Side-chain swaps in an antibody Fv against a Costars family protein

The target is a Costars family protein from Mesangiospermae.

Target sequence (residues written without a prefix): MNVEEEVGKLKEEIQRLGQQQPDGSYKVKFGVLFNDDRCANIFEALVGTLRAAKKRKFVTYDGELLLQGVHDNVEITLLPPVVAAA

Starting Fv (heavy chain H:, light chain L:, each numbered sequentially): VH: EVQLQESGAELMKPGASVKISCKATGYTFTLYYTEWIKQRPGHSLEWIGEIFVKLNDIYYNEKVKGKVTFTADASSNTAYMQLSSLTSEDSAVYYCARNSPDGLYWGQGTTLTVSS VL: DIELTQSPATLSVTPGDSVSLSCRASQSISSFLHWYQQKSHESPRLLIKYASESVSGIPSRFSGSGSGTDFTLSINSVETEDFGVYFCQQADSLPLTFGGGTKLDIK

A model of the two together, with the target as the first chain:
């Protein structure tokens, strides 16, 4: 089981396909991730990996398990790294 | 075709432990969340929690912490739920279900009766 | 936890009637709501996903509508095979939660 590696790859792909925001986060639509050929080769279960990342607070988005075709426009936000508390 | 086959009915004494199995066929078991749900007469359905075997992602409803343990055997495509310290409040039908973007696909249920 | 309130608790109808079953969420769940049918001594069966999306193998007389907090399952021209209990389930956030159900009785 290699959850840290899979979430790490997810972060990289969101950074590659998404747009960086002023706060350092990245935003990408679910459909963009799901339909990307590179993501299709990396992630056997992209929707499950997204849910695991959401539970670990690396990403946020509406819902839990997203359906291709129906939720293509749901926006995935990759949160910036948590910095040490002031 | 998707099928989840649960183990047979159980009659247990208070204070015992029981392990319910859920064998999956017709899909790649390790790539989907398996949910566990409790159904008691006169009560709403209660979500117990879930397991995602590929990432070893396990989550329990806070209301059942300390009562349940999830395990799985990827080689036999089987999920397990162990209930400990049984009481009459644990008497229910327990479902496993495959969760996917298409909602839940349910097993046939396992009836647990806890009787002194 | 998101509470789902279903109404009515029981609905008695004559075959051929059209009915609507209500599910209300305690906060917005967008369209992340599923409907299930459970007949006596059976496990639940998915009828409608994501508030209004059809499910393969489900008769077209079943339809869903709504978003946000108010959702409706409609059965056009109820048949005798439709009696049972109908549950809504939210799929917006953990913990997953279910409505208390509506029992559809054939008059």
């Amino acid at each position: 089981m290699n959850v840290e590696e899979e979430v790490g790859k997810l972060k990289e792909e969101i950074q590659r396909l998404g747009q960086q925001q002023p706060d350092g986060s990245y935003k990408v639509k679910f459909g963009v991730l799901f339909n990307d050929d590179r993501c299709a080769n990396i992630f056997e279960a992209l929707v499950g990996t997204l849910r695991a990342a959401k539970k670990r607070k690396f990403v946020t988005y509406d819902g839990e398990l997203l359906l291709q075709g129906v939720h293509d426009n749901v926006e995935i936000t990759l949160l910036p790294p948590v910095v040490a508390a002031a | 075709e998707v099928q989840l086959q649960e183990s047979g009915a159980e009659l247990m004494k208070p204070g015992a432990s029981v392990k319910i199995s859920c064998k999956a066929t017709g899909y790649t078991f390790t790539l989907y969340y398996t949910e566990w749900i409790k159904q008691r007469p006169g009560h709403s359905l209660e979500w117990i929690g879930e397991i995602f075997v590929k990432l070893n992602d396990i989550y329990y409803n806070e209301k059942v912490k300390g009562k349940v343990t999830f395990t799985a055997d990827a080689s036999s495509n089987t999920a397990y739920m162990q209930l400990s310290s049984l009481t009459s409040e644990d008497s229910a039908v327990y479902y496993c279900a495959r969760n996917s973007p298409d909602g839940l696909y349910w097993g046939q249920g396992t009836t647990l009766t806890v009787s002194s | 936890d998101i509470e789902l309130t279903q109404s009515p608790a029981t609905l008695s109808v004559t075959p051929g009637d059209s009915v609507s079953l209500s599910c209300r969420a305690s906060q917005s769940i967008s369209s992340f709501l599923h409907w299930y049918q459970q007949k006596s001594h059976e496990s639940p069966r998915l009828l409608i996903k994501y508030a209004s999306e059809s499910v393969s193998g489900i008769p077209s007389r079943f339809s869903g509508s709504g978003s946000g907090t108010d959702f409706t399952l409609s059965i056009n021209s109820v048949e005798t095979e439709d009696f049972g209990v109908y549950f809504c389930q939210q799929a917006d956030s953990l913990p997953l939660t279910f409505g208390g159900g509506t029992k559809l009785d054939i008059k």

All structures and outcomes here come from computation, and no affinity has been measured.

1. The variant with H:L31Y and H:L55Y is compared with the starting sequence, and its predicted binding is about equivalent. Both tyrosines keep the leucines' packing, H:Y31 on E44 and A45, H:Y55 on V3 and E6. They add hydrogen bonds to E44, E6 and T49, while H:Y33 loses L65. The new bonds may only repay the cost of taking polar groups out of water. The parent sequence stays.

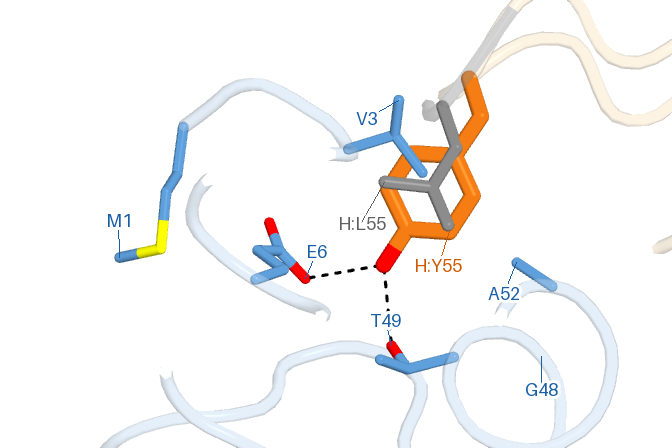
H:L55Y near target V3, E6, T49 and A52, with the old side chain gray, the new one orange and target residues blue. Each close-up shows one of several predicted models, with close polar atoms joined by dashes; the description keeps to bonds found in a majority of the models.

2. Together, H:L55D and L:D92F are predicted to be affinity-neutral. H:D55 hydrogen-bonds to T49 but puts a negative charge beside E6. L:F92 packs on D62 and makes a backbone hydrogen bond with G63, where the aspartate made only faint contact. Gains and costs may cancel, and neither swap is kept.

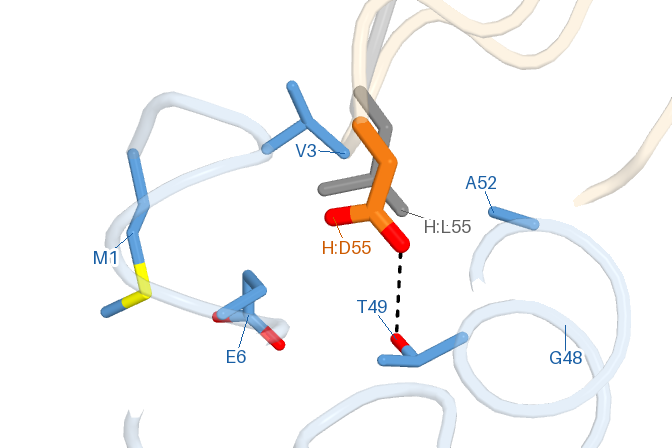
H:L55D with target V3, E6 and T49.

3. With H:L55K, L:K49Q and L:D92Q, modelled binding deteriorates sharply. No reliable pose emerges, so there are no new contacts to read. In the parent sequence, H:L55 rests on V3 and E6, and framework residue L:K49 on L67. Disturbing either could matter, but the three swaps cannot be separated. All are dropped.

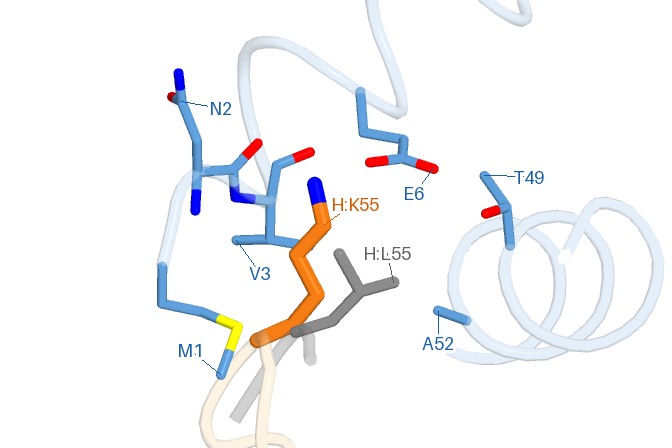
H:L55K, laid onto the earlier design's pose, with target V3, E6 and T49.

4. Introducing L:L94K is expected to lower binding greatly, and the complex cannot be modelled with confidence. The CDR-L3 leucine packs on K55 and E64, with a backbone hydrogen bond to E64. Lysine would bring a positive charge close to R51 and K55, so repulsion is a plausible cause. The leucine stays.

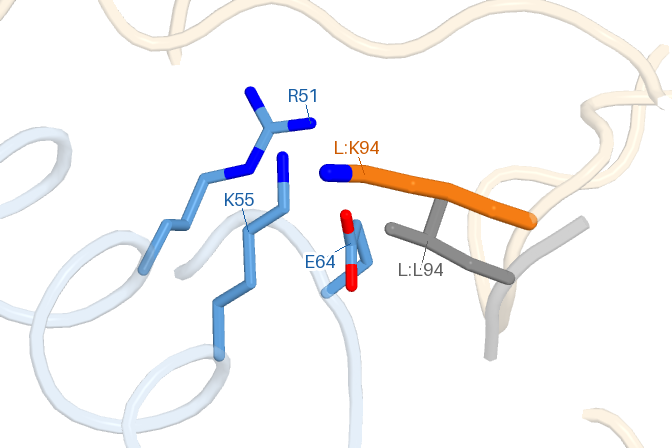
L:L94K with target R51, K55 and E64.

5. Against the parent sequence, L:Y50T is predicted to bind better. The CDR-L2 tyrosine packs on L67 and H71 and hydrogen-bonds to the L65 backbone, whereas the smaller threonine keeps only H71. These lost contacts do not explain the gain. This variant becomes the parent sequence.

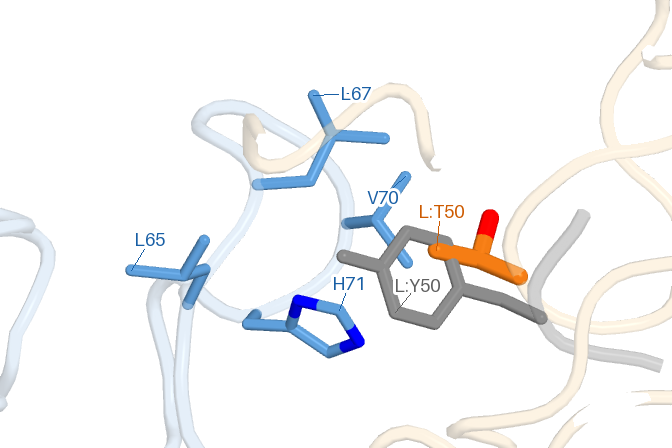
L:Y50T with target L65, L67, V70 and H71.

6. The combination of H:Y59W, L:T50Y and L:L94P is computed to enhance affinity. The broader H:W59 ring covers R56 as well as K55, and the restored L:Y50 recovers its hydrogen bond to the L65 backbone. L:P94 packs on K54, K55 and E64, without the leucine's backbone bond to E64. Nearby, the L:D92 backbone gains a bond to K54, though its charge nears D62. Tryptophan and proline plausibly suit the long hydrocarbon stems of these basic residues, but no swap can be credited alone. All three carry forward.

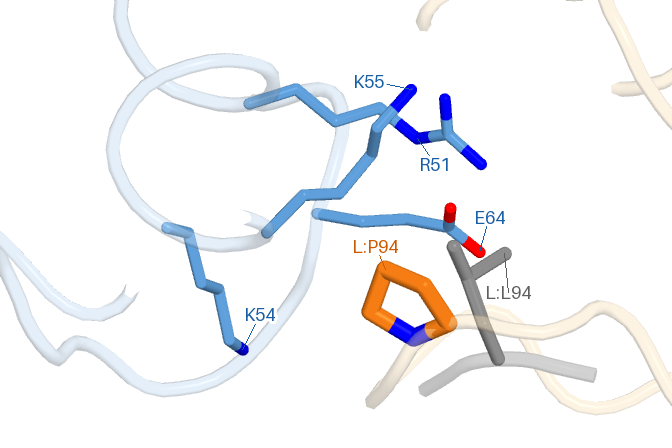
L:L94P with target R51, K54, K55 and E64.

7. For the variant with H:P101L and L:Y50Q, predicted binding falls steeply, leaving no trustworthy pose. In the parent sequence, H:P101 sits against the hydrophobic run L65, L66 and L67, and L:Y50 bonds to its backbone. Leucine may alter the shape of CDR-H3 just as glutamine removes the neighboring ring, though their shares are unknown. Both are discarded.

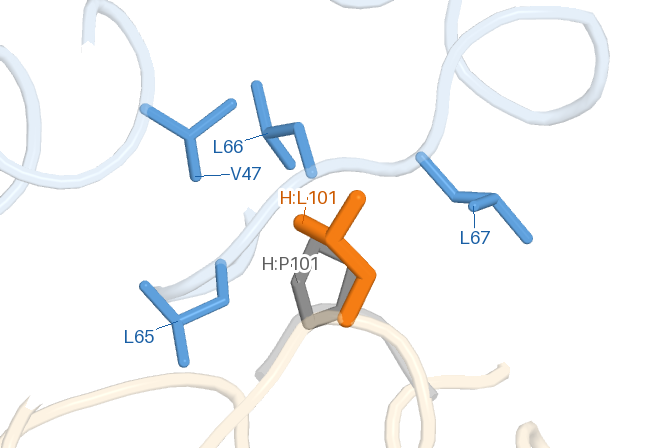
H:P101L with target V47, L65, L66 and L67.

8. Introducing H:D57W and H:W59E should lower binding, according to the prediction. H:D57 forms salt bridges with both K55 and R56. Tryptophan there packs on those two, V3 and A52, while H:E59 trades ring packing for a bridge to K55 alone. H:Y33 gains backbone partners in G48 and A52, yet this basic patch seems to prefer the acid at 57 and the ring at 59. The parent sequence stays.

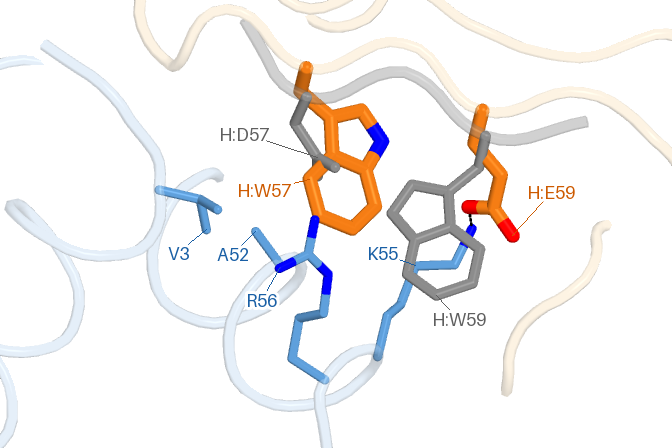
H:D57W and H:W59E with target V3, A52, K55 and R56.

9. The variant with H:D102N and L:E53L is judged a better binder in the model. H:N102 only grazes L67, as the aspartate did, while L:L53 packs on V70, which the glutamate scarcely reached. Both swaps remove a negative charge beside hydrophobic target residues, which may make that surface easier to bury. Both enter the parent sequence.

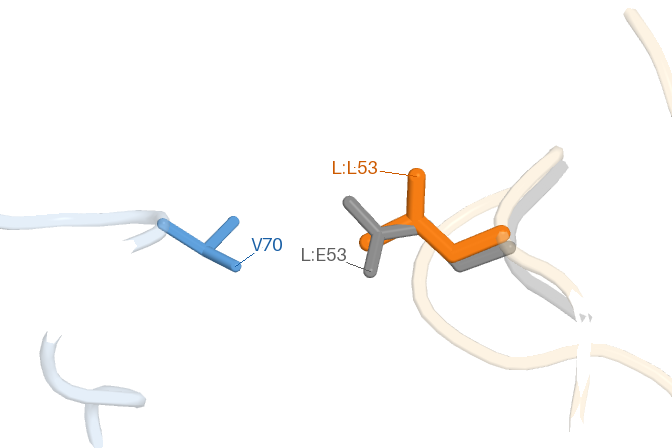
L:E53L with target V70.

10. As a set, H:L31N, L:F32Y and L:S93D are affinity-neutral in the prediction. H:N31 keeps the packing on E44 and A45. The L:Y32 hydroxyl bonds to the D62 backbone, but the ring loses L66. L:D93 exchanges the serine's backbone bond to E64 for a salt bridge with K54. These trades appear to balance, and none is kept.

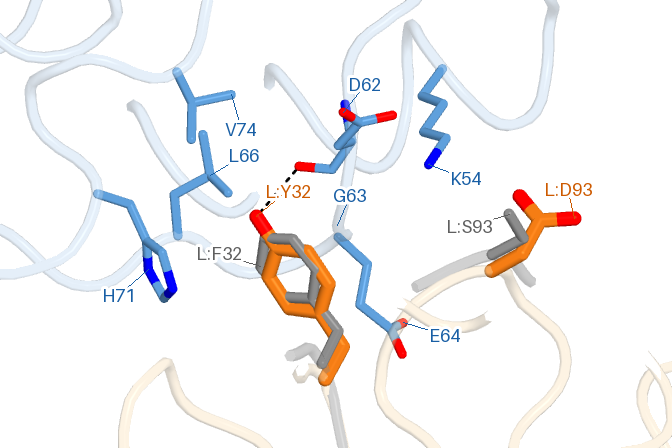
L:F32Y and L:S93D with target K54, D62, G63, E64 and L66.

11. With only H:L31N and L:F32Y, modelled binding deteriorates. Both residues make the same contacts as in variant 10, but L:A91 loses its backbone bond with E64 and L:D92 its bond to K54. The two variants differ only by L:S93D, so that swap appears to compensate in this setting, perhaps by tying CDR-L3 to K54. The parent sequence is unchanged.

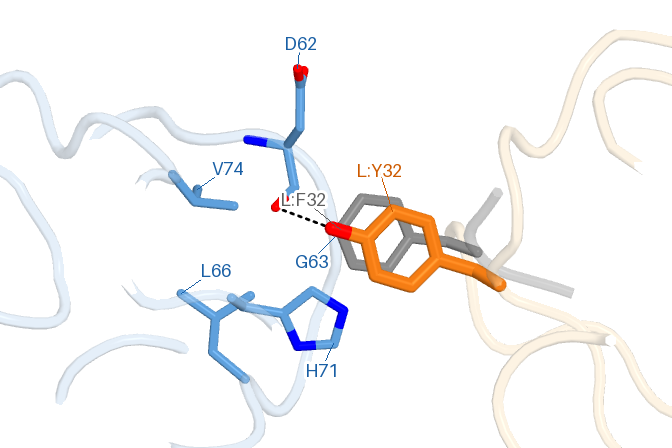
L:F32Y with target D62, G63, L66 and H71.

12. Introducing L:F32Y, L:S93D and L:P95L is expected to raise binding. L:Y32 now bonds to the D62 backbone while holding on to L66. L:D93 only brushes E64, with no K54 bridge, and position 95 has no stable target contact before or after. Elsewhere, H:N99 gains a hydrogen bond to E64, L:A91 packs on E64 and H:P101 reaches V47, while L:P94 leaves E64. Replacing L:P95 may let CDR-L3 settle differently, but this variant also differs from variant 10 in keeping H:L31. All three swaps carry forward.

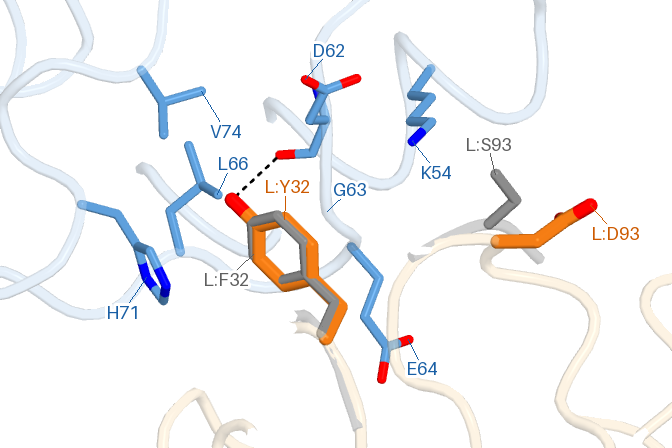
L:F32Y and L:S93D with target K54, D62, E64, L66 and H71.

13. Set against the parent sequence, the variant with H:N56A, L:S30R and L:L96Y has far worse predicted binding. H:A56 gives up a faint contact with M1, L:R30 forms a salt bridge with D62, and L:Y96 hydrogen-bonds to R51. However, H:W59 loses R56, H:N99 loses its bond to E64, and L:Y32 loses L66. The larger side chains may make their bonds at the expense of the surrounding fit. None is retained.

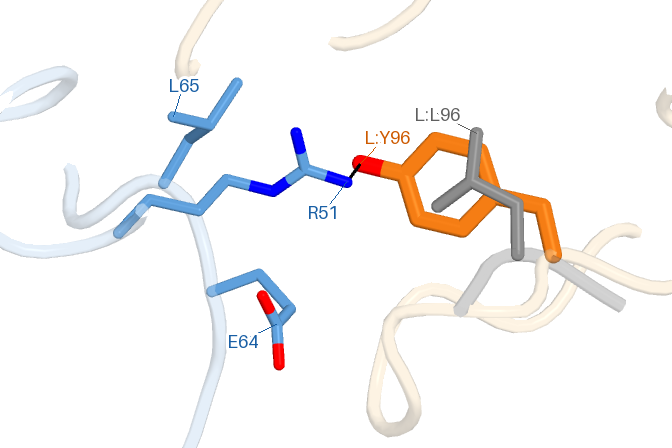
L:L96Y with target R51, E64 and L65.

14. Combined, H:F52Y, H:D57H and L:P94V are computed to reduce affinity strongly. H:Y52 packs on A45 and G48 as phenylalanine did, gaining no bond for its hydroxyl. H:H57 contacts V3 and bonds to E6, abandoning the bridges to K55 and R56. L:V94 adds packing on E64 but lacks the proline's backbone bond to R51, and H:L31 comes away from E44 and A45. The lost bridges echo variant 8, although neither variant isolates them. The swaps are dropped.

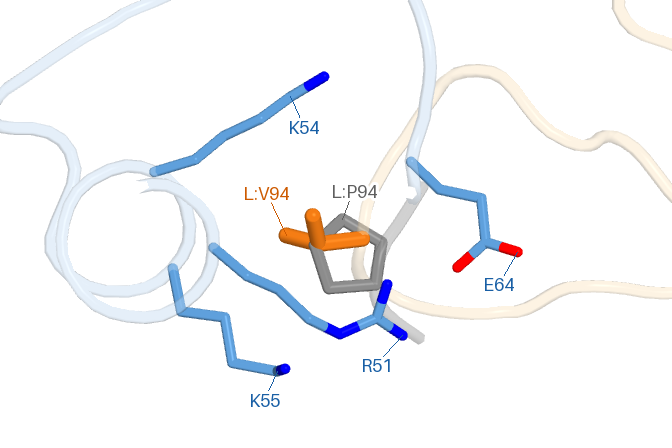
L:P94V with target R51, K54, K55 and E64.

15. For L:D93N, predicted binding stays about the same. Asparagine, like aspartate, hardly meets E64. L:D92 gains a salt bridge with K54, while H:N99 loses its bond to E64 and L:Y32 loses L66. A charge at 93 therefore seems dispensable in this background, perhaps because its neighbor can pair with K54. The parent sequence keeps L:D93.

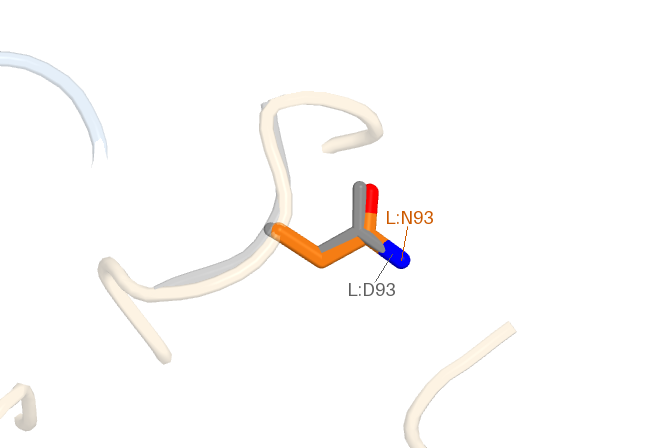
L:D93N, with no target residue close enough to be drawn.

16. Introducing H:L55Y, H:N56L and L:Y50T is predicted to lower binding. H:Y55 gains a hydrogen bond to E6 but loses the leucine's backbone bond with V3, and H:L56 finds no lasting partner. L:T50 gives up L65 and L67 and only skims H71, while H:K54 stops packing on E44. Threonine helped in variant 5, so either its value depends on context or the heavy-chain swaps outweigh it. None is kept.

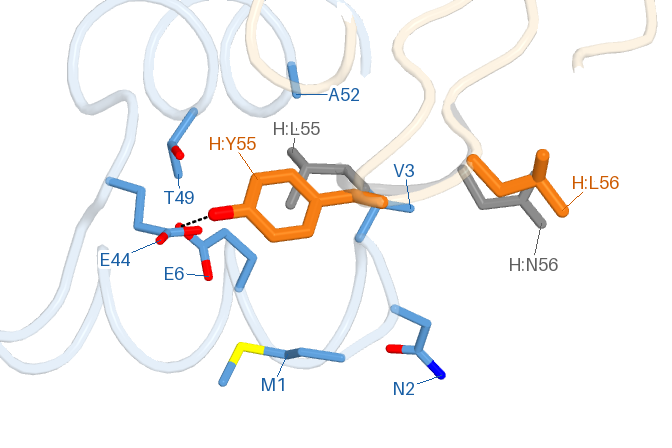
H:L55Y and H:N56L with target M1, V3, E6, E44 and T49.

The best design is variant 12, with a confidently modelled interface and far better predicted binding than the start. It carries H:Y59W, H:D102N, L:F32Y, L:E53L, L:S93D, L:L94P and L:P95L.

Final sequence: VH: EVQLQESGAELMKPGASVKISCKATGYTFTLYYTEWIKQRPGHSLEWIGEIFVKLNDIWYNEKVKGKVTFTADASSNTAYMQLSSLTSEDSAVYYCARNSPNGLYWGQGTTLTVSS VL: DIELTQSPATLSVTPGDSVSLSCRASQSISSYLHWYQQKSHESPRLLIKYASLSVSGIPSRFSGSGSGTDFTLSINSVETEDFGVYFCQQADDPLLTFGGGTKLDIK

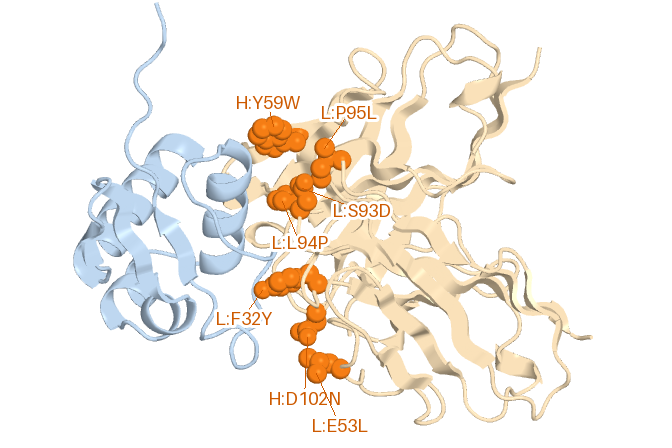
The whole final complex, with the target pale blue, the binder pale orange and side chains that differ from the start as orange spheres.

The predictions favor a binder that meets the target's basic helix with acids and nonpolar rings. H:E35 and H:E50, never varied, pair with R51, and H:E50 also with K55. H:D57 bridges K55 and R56, while H:W59 and L:P94 pack along the basic side chains. Nearby, H:Y33 and H:F52 cover G48, H:K54 pairs with E44, and leucines at H:31 and H:55 rest on E44 and A45 and on V3 and E6, respectively.

On the target loop from D62 to H71, the favored design combines hydrophobic packing with a few hydrogen bonds. H:P101 covers L65 to L67, L:L53 covers V70, and H:N99 and L:A91 hold E64. Tyrosines at L:32 and L:50 bond to the loop's backbone, although threonine can serve at L:50 in some settings.

The clearest thing to avoid is lysine at L:94. With less certainty, since these swaps came in groups, the predictions disfavor removing the acid at H:57, replacing H:P101 along with L:Y50, and enlarging L:S30 and L:L96. An added hydrogen bond or salt bridge is no assurance of better predicted binding, especially when established contacts loosen around it.